# A nanobody against a YpoC-like protein

The nanobody covered a largely helical face of a YpoC-like domain-containing protein from Bacillaceae, where exposed leucines lay among polar and charged side chains, next to a stretch of loop and short strand. All structures and binding outcomes here were computed from models, and none was measured.

Target sequence: MAKRSEEISRLLEEWENIKNHLNQLFQERDTKNASKWMEKGIGLFEQFLLWTNEGALTPNDSIPNHQLTYKPVNIDERLAFIKARPALYHSYRQLSELMVEQEKLFAKKNIVKKNV

Starting nanobody: QWQLVESGGGLVQAGGSLRLSCTASGFTISSYATGWYRQTAGNEREWVAFITRGGSTTYADSVKGRFTISRDNAKNTVYLQMNSLKPEDTAVYYCATYDFTPSEIRAYWGQGTPVTVSS

Predicted structure:
Amino acid sequence: MAKRSEEISRLLEEWENIKNHLNQLFQERDTKNASKWMEKGIGLFEQFLLWTNEGALTPNDSIPNHQLTYKPVNIDERLAFIKARPALYHSYRQLSELMVEQEKLFAKKNIVKKNV
Amino acid sequence: QWQLVESGGGLVQAGGSLRLSCTASGFTISSYATGWYRQTAGNEREWVAFITRGGSTTYADSVKGRFTISRDNAKNTVYLQMNSLKPEDTAVYYCATYDFTPSEIRAYWGQGTPVTVSS
Repeated sequence: MAKRSEEISRLLEEWENIKNHLNQLFQERDTKNASKWMEKGIGLFEQFLLWTNEGALTPNDSIPNHQLTYKPVNIDERLAFIKARPALYHSYRQLSELMVEQEKLFAKKNIVKKNV
Repeated sequence: QWQLVESGGGLVQAGGSLRLSCTASGFTISSYATGWYRQTAGNEREWVAFITRGGSTTYADSVKGRFTISRDNAKNTVYLQMNSLKPEDTAVYYCATYDFTPSEIRAYWGQGTPVTVSS
């Protein structure tokens, strides 16, 4: 069984819940609450990024030298924009794209590990 | 310079409680994700609990319902409240704060605080 498979499944369920709130908040133009819920979503994406790129079970759980191998294209610019302007609908769209891209990267990593 | 200092560990009887603290200096802890980990001799560090920058919490199945992670922004501190402790919870407990850069995940670790749960 791939490490973090259950944790990622729960994370994606929580992301669906966050998206439901954000869809409503943006429709209502409630930017204060949209910003709060966007911080929750950004946090989930960062957790997803960590779990996808954490080392194999043989290395310890220290990450200070671990490279981001499984990451969306242009993650630096995209995440920096989202963090700077979390109440923009465009930031929500970008975060949603990052989550989908990371899900594909996680699936790709698990296929490679299973074939070894 | 970024530093994390754990405290609150010690010797406790099974069924007891401890609260661990992870106090940050040199940065604002609530701007980053923080995790608690534990390690027994000869084993890899095991993830225990995580609190995101947005305040969402998650737990390893082995501690769910017994442990609570929380954050006090005014004290720049993350806590791990450990209830219903079992001998298998005996470990050195570490907190880690994560900074996500374009090329790597930088983790900043404390020195650890030992917890011993006697039967």

Numbering is sequential along each chain. Initially, the binder's CDR2 lay along the target helix from Glu39 to Leu50, CDR3 reached from that helix toward target Leu68 and Asp76, and framework Trp47 rested against target Trp51. Each candidate carried mutations made in the parent, the best binder up to that point.

1. In p.Pro102Ile + p.Ile105Met, both mutations fell in CDR3. Pro102 had touched target Asp76 and hydrogen-bonded through its backbone to Lys71; Ile105 had contacted target Leu50 and Leu68 and bonded to the His66 backbone. The predicted call: worse. Met105 kept both leucine contacts, but both hydrogen bonds disappeared, suggesting a less well seated loop.

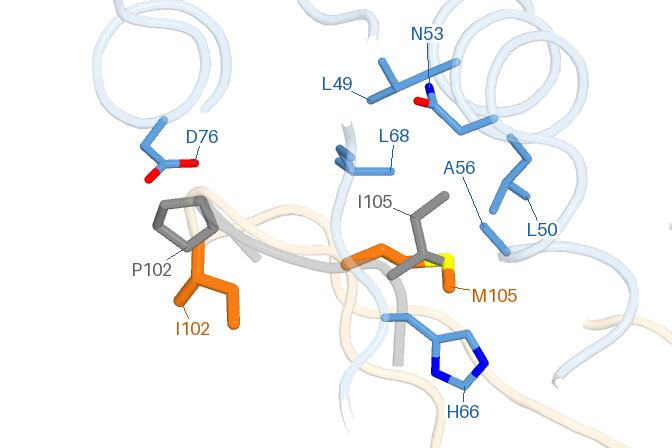
Mutations p.Pro102Ile + p.Ile105Met are shown with old side chains gray, new ones orange, and target residues, including Leu50, His66, Leu68 and Asp76, blue. The close-ups each come from a single predicted structure, whose polar contacts are dashed; some don't hold up in repeat predictions, and the text doesn't count them.

2. Before p.Thr58Ile + p.Ser103Glu, CDR2's Thr58 hydrogen-bonded to target Gln47, and Ser103 to the target's Leu68 backbone. With these mutations, predicted binding weakened. The pose shifted, Glu103 paired with the target's Asn65 backbone, and Ile58, lacking a hydroxyl, lost the Gln47 bond, plausibly part of the cost.

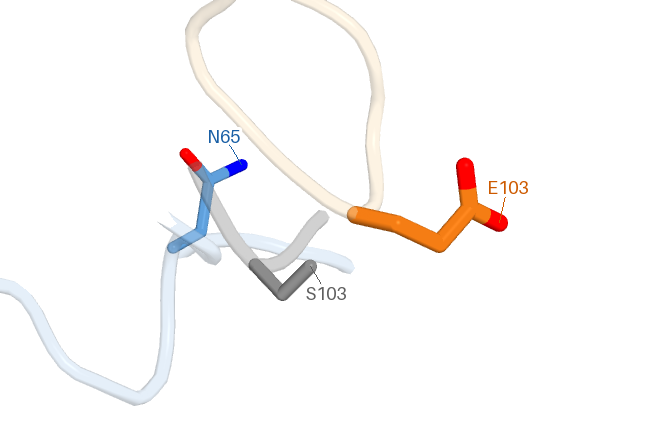
Mutation p.Ser103Glu is shown by target Asn65, with the parent overlaid on the new pose.

3. The mutations p.Thr52Asn + p.Arg106Gly + p.Ala107Gly replaced a threonine lying against target Gly43 and two CDR3 residues grazing target Pro64. Following them, the target was predicted to be bound far worse than by the parent. No reliable pose emerged; adjacent glycines may have made CDR3 too flexible.

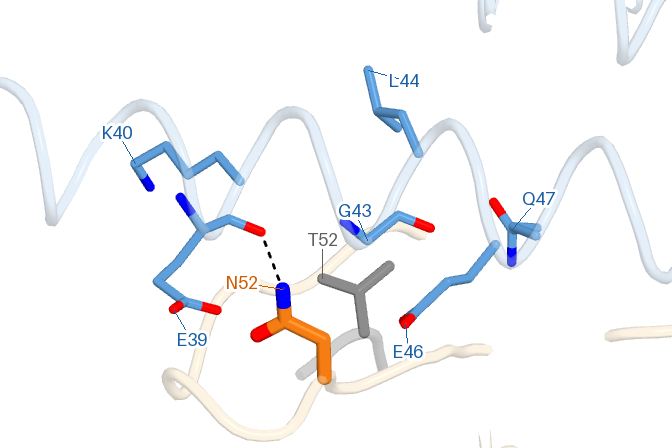
Mutation p.Thr52Asn is shown near target Gly43, Leu44 and Gln47.

4. In p.Tyr98Val + p.Phe100Trp + p.Glu104Phe, Tyr98 had touched target Leu50, Phe100 had covered target Glu46, Leu49 and Leu50, and Glu104 had skimmed target Pro64 through Leu68. This set appeared to strongly disfavor modelled binding. The binder could not be placed confidently, perhaps because redistributing aromatic bulk spoiled the fit.

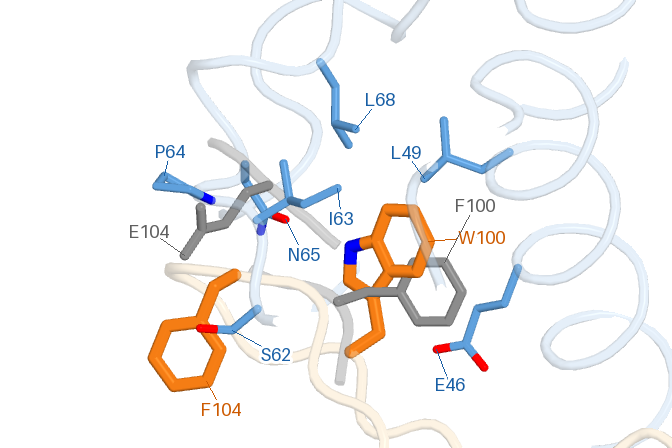
Mutations p.Phe100Trp + p.Glu104Phe are shown with target Glu46, Leu49, Pro64 and Leu68.

5. The CDR2 pair p.Ser56Thr + p.Thr58Ser changed a serine grazing target Lys40 and the threonine bonded to target Gln47. Against the parent, it raised predicted affinity and was carried forward. Ser58 kept the bond, Thr56 met target Leu44, and binder Arg53 settled against target Gly43. Threonine's extra methyl may have supplied useful hydrophobic contact.

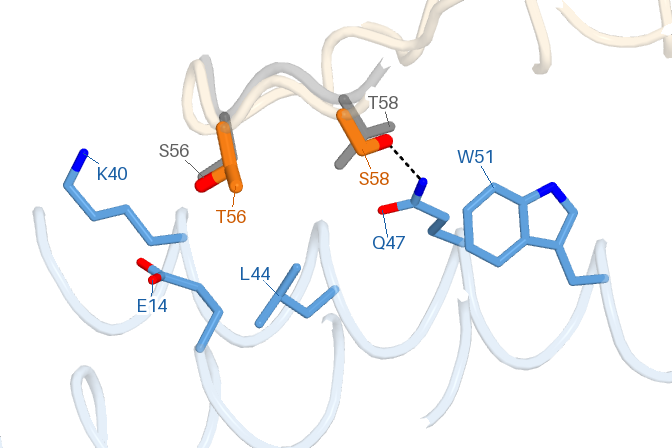
Mutations p.Ser56Thr + p.Thr58Ser are shown with target Lys40, Leu44 and Gln47.

6. Next, p.Ser58Ala + p.Glu104Gln + p.Tyr108Val altered the partners of target Gln47 and Pro64, plus a tyrosine without steady contact. The variant's predicted grip was looser than before. Ala58 touched target Trp51 but could not bond to Gln47, and Gln104 only brushed target Asn65; either lost interaction could have mattered.

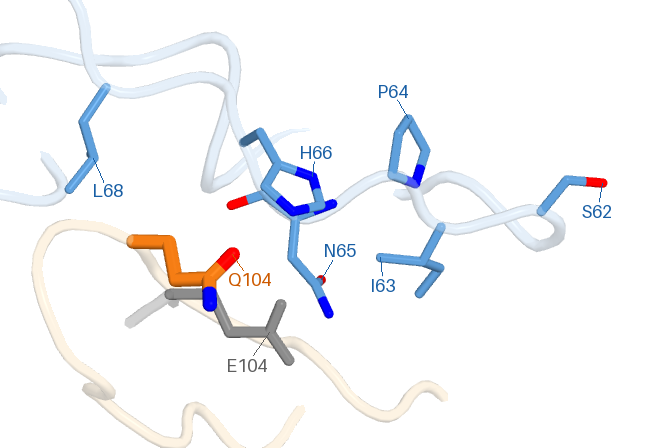
Mutation p.Glu104Gln is shown with target Ser62, Pro64 and Asn65.

7. In p.Arg53Gln + p.Gly54His, the arginine had formed salt bridges with target Glu39 and Glu46, close to Lys83, while the glycine had skirted target Glu39 and Lys40. The computed call: far worse. There was no dependable pose, but lost charge pairing or crowding of the CDR2 turn seemed plausible.

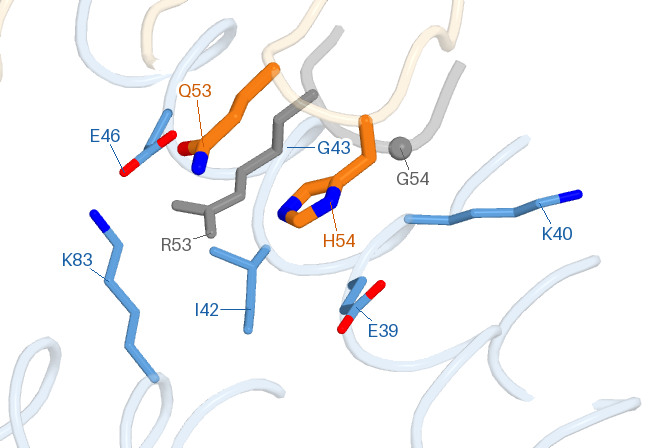
Mutations p.Arg53Gln + p.Gly54His are shown with target Glu39, Lys40, Glu46 and Lys83.

8. The set p.Gly54Phe + p.Thr56Asn + p.Ser103Ala replaced that same glycine, the threonine on target Leu44, and a serine whose backbone, in this parent, paired with target Asn65. With it, predicted binding weakened sharply. No convincing arrangement emerged; bulk at position 54 or a more polar neighbor for Leu44 may have been responsible.

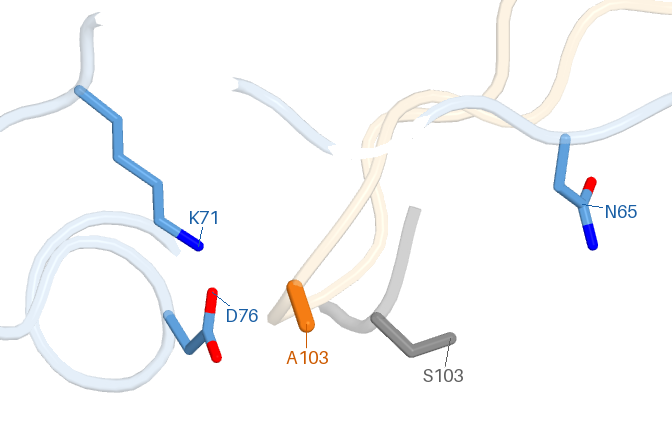
Mutation p.Ser103Ala is shown with target Asn65, Lys71 and Asp76.

9. Before p.Phe100Asn + p.Tyr108Glu, Phe100 covered target Glu46, Leu49 and Leu50, its backbone bonded to Lys83; Tyr108 had no regular partner. Following these mutations, the target was predicted to be held far more weakly. Asn100 kept Glu46 and Lys83 but left the leucines, and Glu108 grazed target Asn60. Losing the ring at 100, or adding charge near acidic target Asp61, may have hurt.

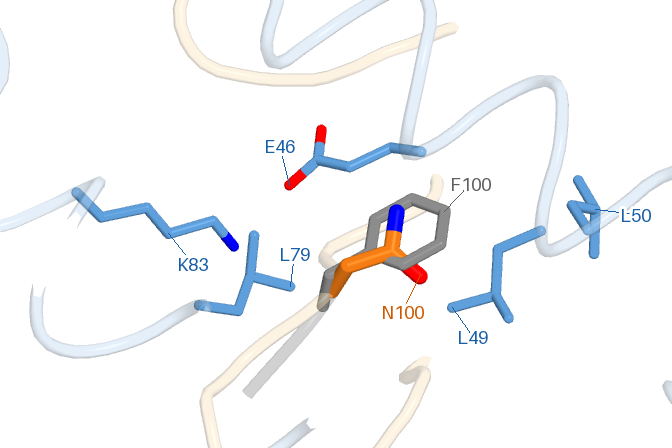
Mutation p.Phe100Asn is shown with target Glu46, Leu49, Leu50 and Lys83.

10. In CDR1, p.Ser31Asn + p.Tyr32Leu + p.Thr34Ser changed residues with no lasting target contact. Taken together, they appeared to favor modelled binding, and this candidate became the parent. The new residues made no steady contact either, so the contacts did not explain the gain; an indirect effect on neighboring loops was possible.

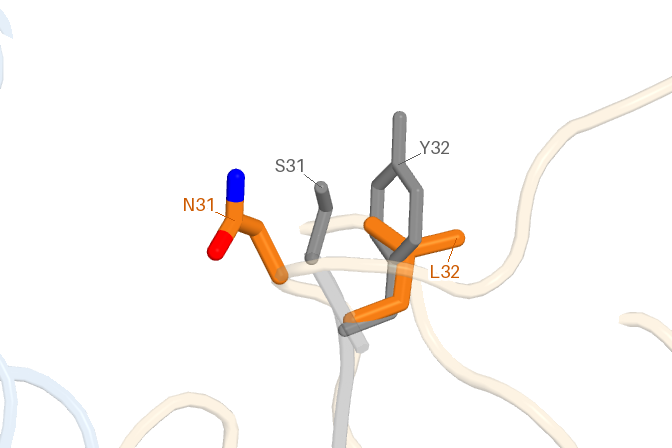
Mutations p.Ser31Asn + p.Tyr32Leu are shown, with no target residue near enough to draw.

11. The pair p.Pro102Lys + p.Arg106Leu replaced a proline now bonded through its backbone to target Asn65 and an arginine against target Ser62. Relative to the parent, it greatly lowered predicted affinity. Lys102 reached target Asp76, Leu106 only brushed target Pro64, and binder Thr56 left target Leu44, suggesting a disturbance that spread beyond CDR3.

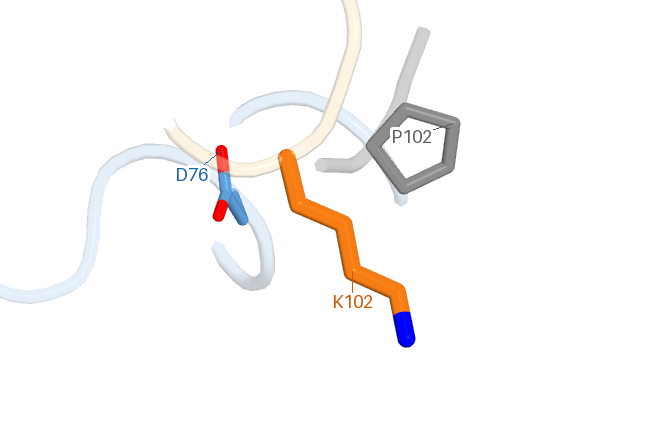
Mutation p.Pro102Lys is shown with target Asp76.

12. In p.Phe100His + p.Ser103Thr, Phe100 had touched target Glu46 and Leu50, and the two backbones had bonded to target Lys83 and Asn65, respectively. The modelled grip was about as tight as before, and the parent was retained. His100 lost Leu50 but kept Glu46, and both bonds survived. A flat ring of similar size may have sufficed.

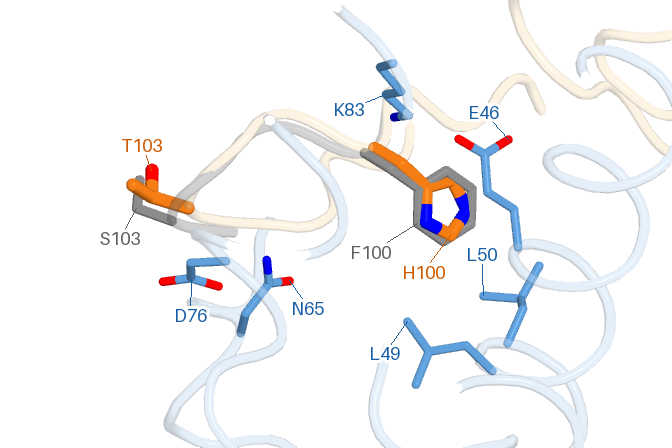
Mutations p.Phe100His + p.Ser103Thr are shown with target Glu46, Leu50, Asn65 and Lys83.

13. The set p.Arg53Ser + p.Gly54Leu + p.Phe100Met replaced the arginine bridging target Glu39 and Glu46, the glycine near target Lys40, and the ring over target Leu50. The predicted call: far worse. In a shifted pose, Ser53 hydrogen-bonded to target Glu46 and Lys83, Leu54 met target Glu39 and Ile42, and Met100 covered target Glu46, Leu49 and Leu50. These contacts apparently could not replace the salt bridges and original seating.

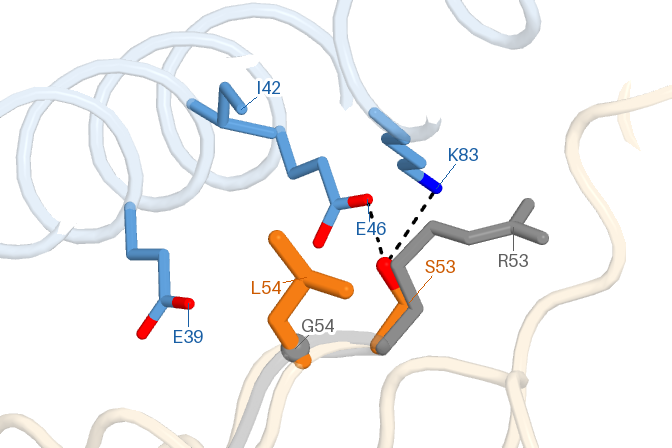
Mutations p.Arg53Ser + p.Gly54Leu are shown with target Glu39, Ile42, Glu46 and Lys83, the parent overlaid on the new pose.

14. Before p.Tyr59Thr + p.Ile105Val + p.Ala107Leu, Tyr59 grazed target Arg10, Ile105 contacted target Leu49 and Leu68, and the backbones at 105 and 107 paired with target Ile63 and Asp61. With these mutations, computed binding weakened. Both backbone bonds persisted and Leu107 reached target Leu57 and Thr58, but the shorter Val105 lost its leucine contacts, a likely cost.

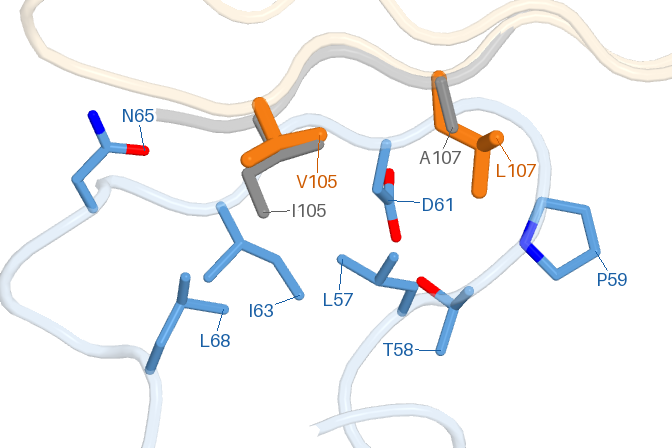
Mutations p.Ile105Val + p.Ala107Leu are shown with target Leu57, Asp61, Ile63 and Leu68.

15. The pair p.Thr56His + p.Phe100Arg changed the residues covering target Leu44 and, further along the helix, Glu46 and Leu50. Following it, the target was expected to be bound far worse. No trustworthy pose was found; the larger histidine or the long, charged arginine may have fitted poorly beside the leucines.

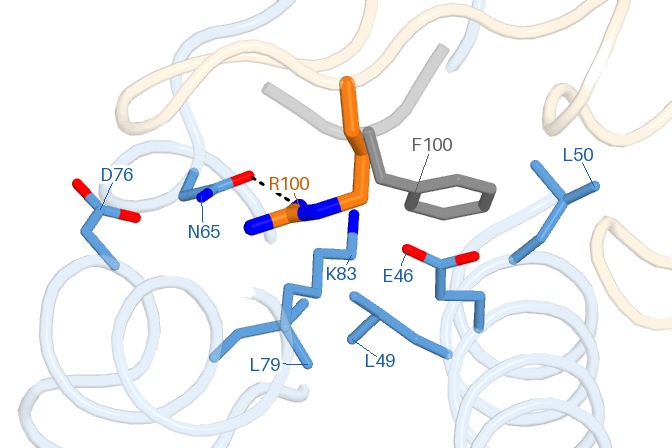
Mutation p.Phe100Arg is shown with target Glu46, Leu49, Leu50 and Lys83.

16. In p.Pro102His + p.Ala107Asn, the old backbones had bonded to target Asn65 and Asp61, respectively. Together, the mutations appeared to strongly disfavor predicted binding. His102 hardly reached target Asp76, Asn107 bonded instead to target Ala56 and Pro64, and binder Ser103 lost its Asn65 bond, suggesting that CDR3 had slipped out of register.

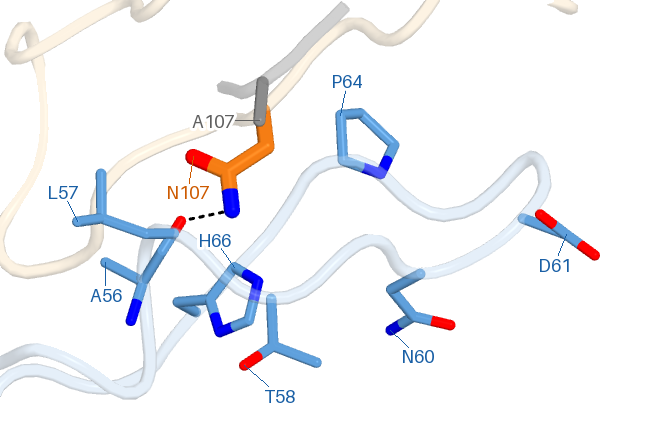
Mutation p.Ala107Asn is shown with target Ala56, Asp61, Pro64 and His66.

17. The set p.Leu32Gln + p.Ser58Ile + p.Glu104Gly altered a leucine without steady contact, the serine bonded to target Gln47, and a glutamate against target Ser62 and Pro64. With the parent as baseline, it lowered predicted affinity substantially. Ile58 traded the hydrogen bond for contact with target Trp51, and Gly104 only skimmed the target strand; both losses may have contributed.

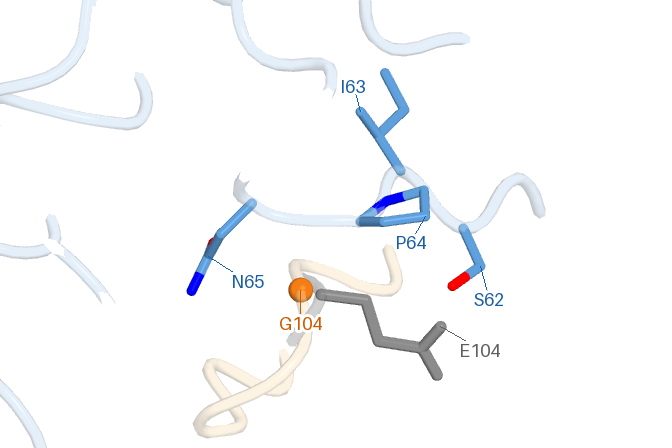
Mutation p.Glu104Gly is shown with target Ser62, Ile63, Pro64 and Asn65.

18. In p.Phe50Val + p.Pro102Asn + p.Glu104Asn, Phe50 had covered target Gln47 and Leu50, Pro102 had bonded to target Asn65, and Glu104 had touched target Ser62 and Pro64. The variant's predicted grip was looser. The pose shifted: Val50 kept only Gln47, Asn102 brushed target Asp76, Asn104 met target His66, and binder Arg53 lost its bridge to target Glu46. Reduced hydrophobic cover and a freer loop were plausible causes.

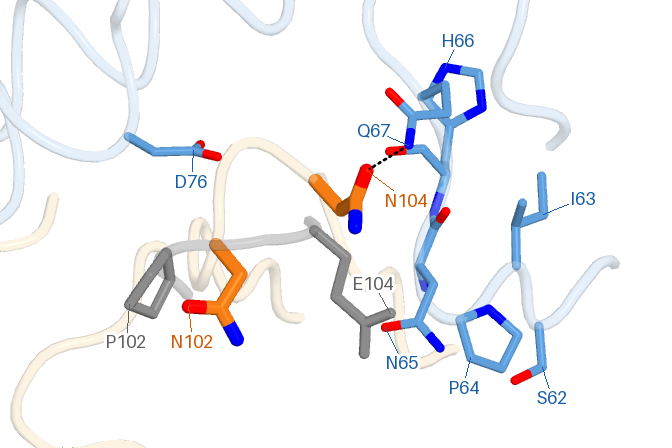
Mutations p.Pro102Asn + p.Glu104Asn are shown with target Pro64, Asn65, His66 and Asp76, the parent overlaid on the new pose.

The best design was candidate 10, carrying p.Ser31Asn + p.Tyr32Leu + p.Thr34Ser + p.Ser56Thr + p.Thr58Ser. It was predicted to bind far better than the starting nanobody, with a confidently modelled interface.

Final nanobody: QWQLVESGGGLVQAGGSLRLSCTASGFTISNLASGWYRQTAGNEREWVAFITRGGTTSYADSVKGRFTISRDNAKNTVYLQMNSLKPEDTAVYYCATYDFTPSEIRAYWGQGTPVTVSS

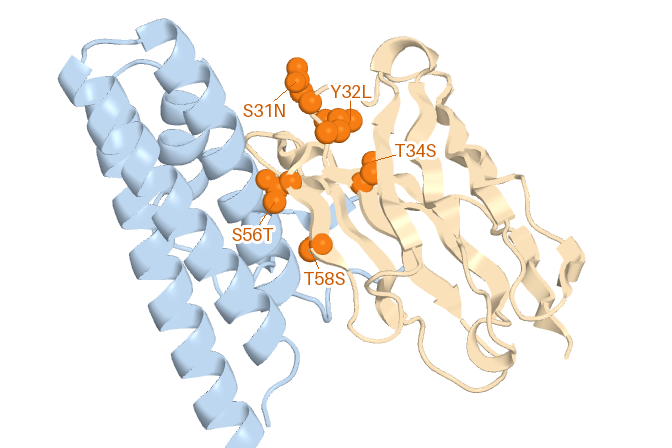
The final complex is shown with the target pale blue, the binder pale orange, and side chains differing from the start as orange spheres.

Because mutations always came in groups, preferences at single positions remained inferences. Along the target helix, the predictions favored binder Arg53 pairing with target Glu39 and Glu46, glycine at 54, threonine at 56 against target Leu44, and a small hydroxyl side chain at 58 for target Gln47. Binder aromatics Trp47, Phe50, Tyr98 and Phe100 covered the patch around target Leu50 and Trp51, with histidine tolerated at 100.

In CDR3, the predictions favored Pro102, Glu104 against the target strand, Ile105 reaching target Leu49 and Leu68, and a small Ala107, in a loop whose backbone paired with target Asp61, Ile63 and Asn65. They also favored keeping the CDR1 mutations, despite their lack of steady contact. They disfavored combinations that removed the charge at 53, the hydroxyl at 58 or the proline at 102, added bulk at 54, or introduced glycines into CDR3.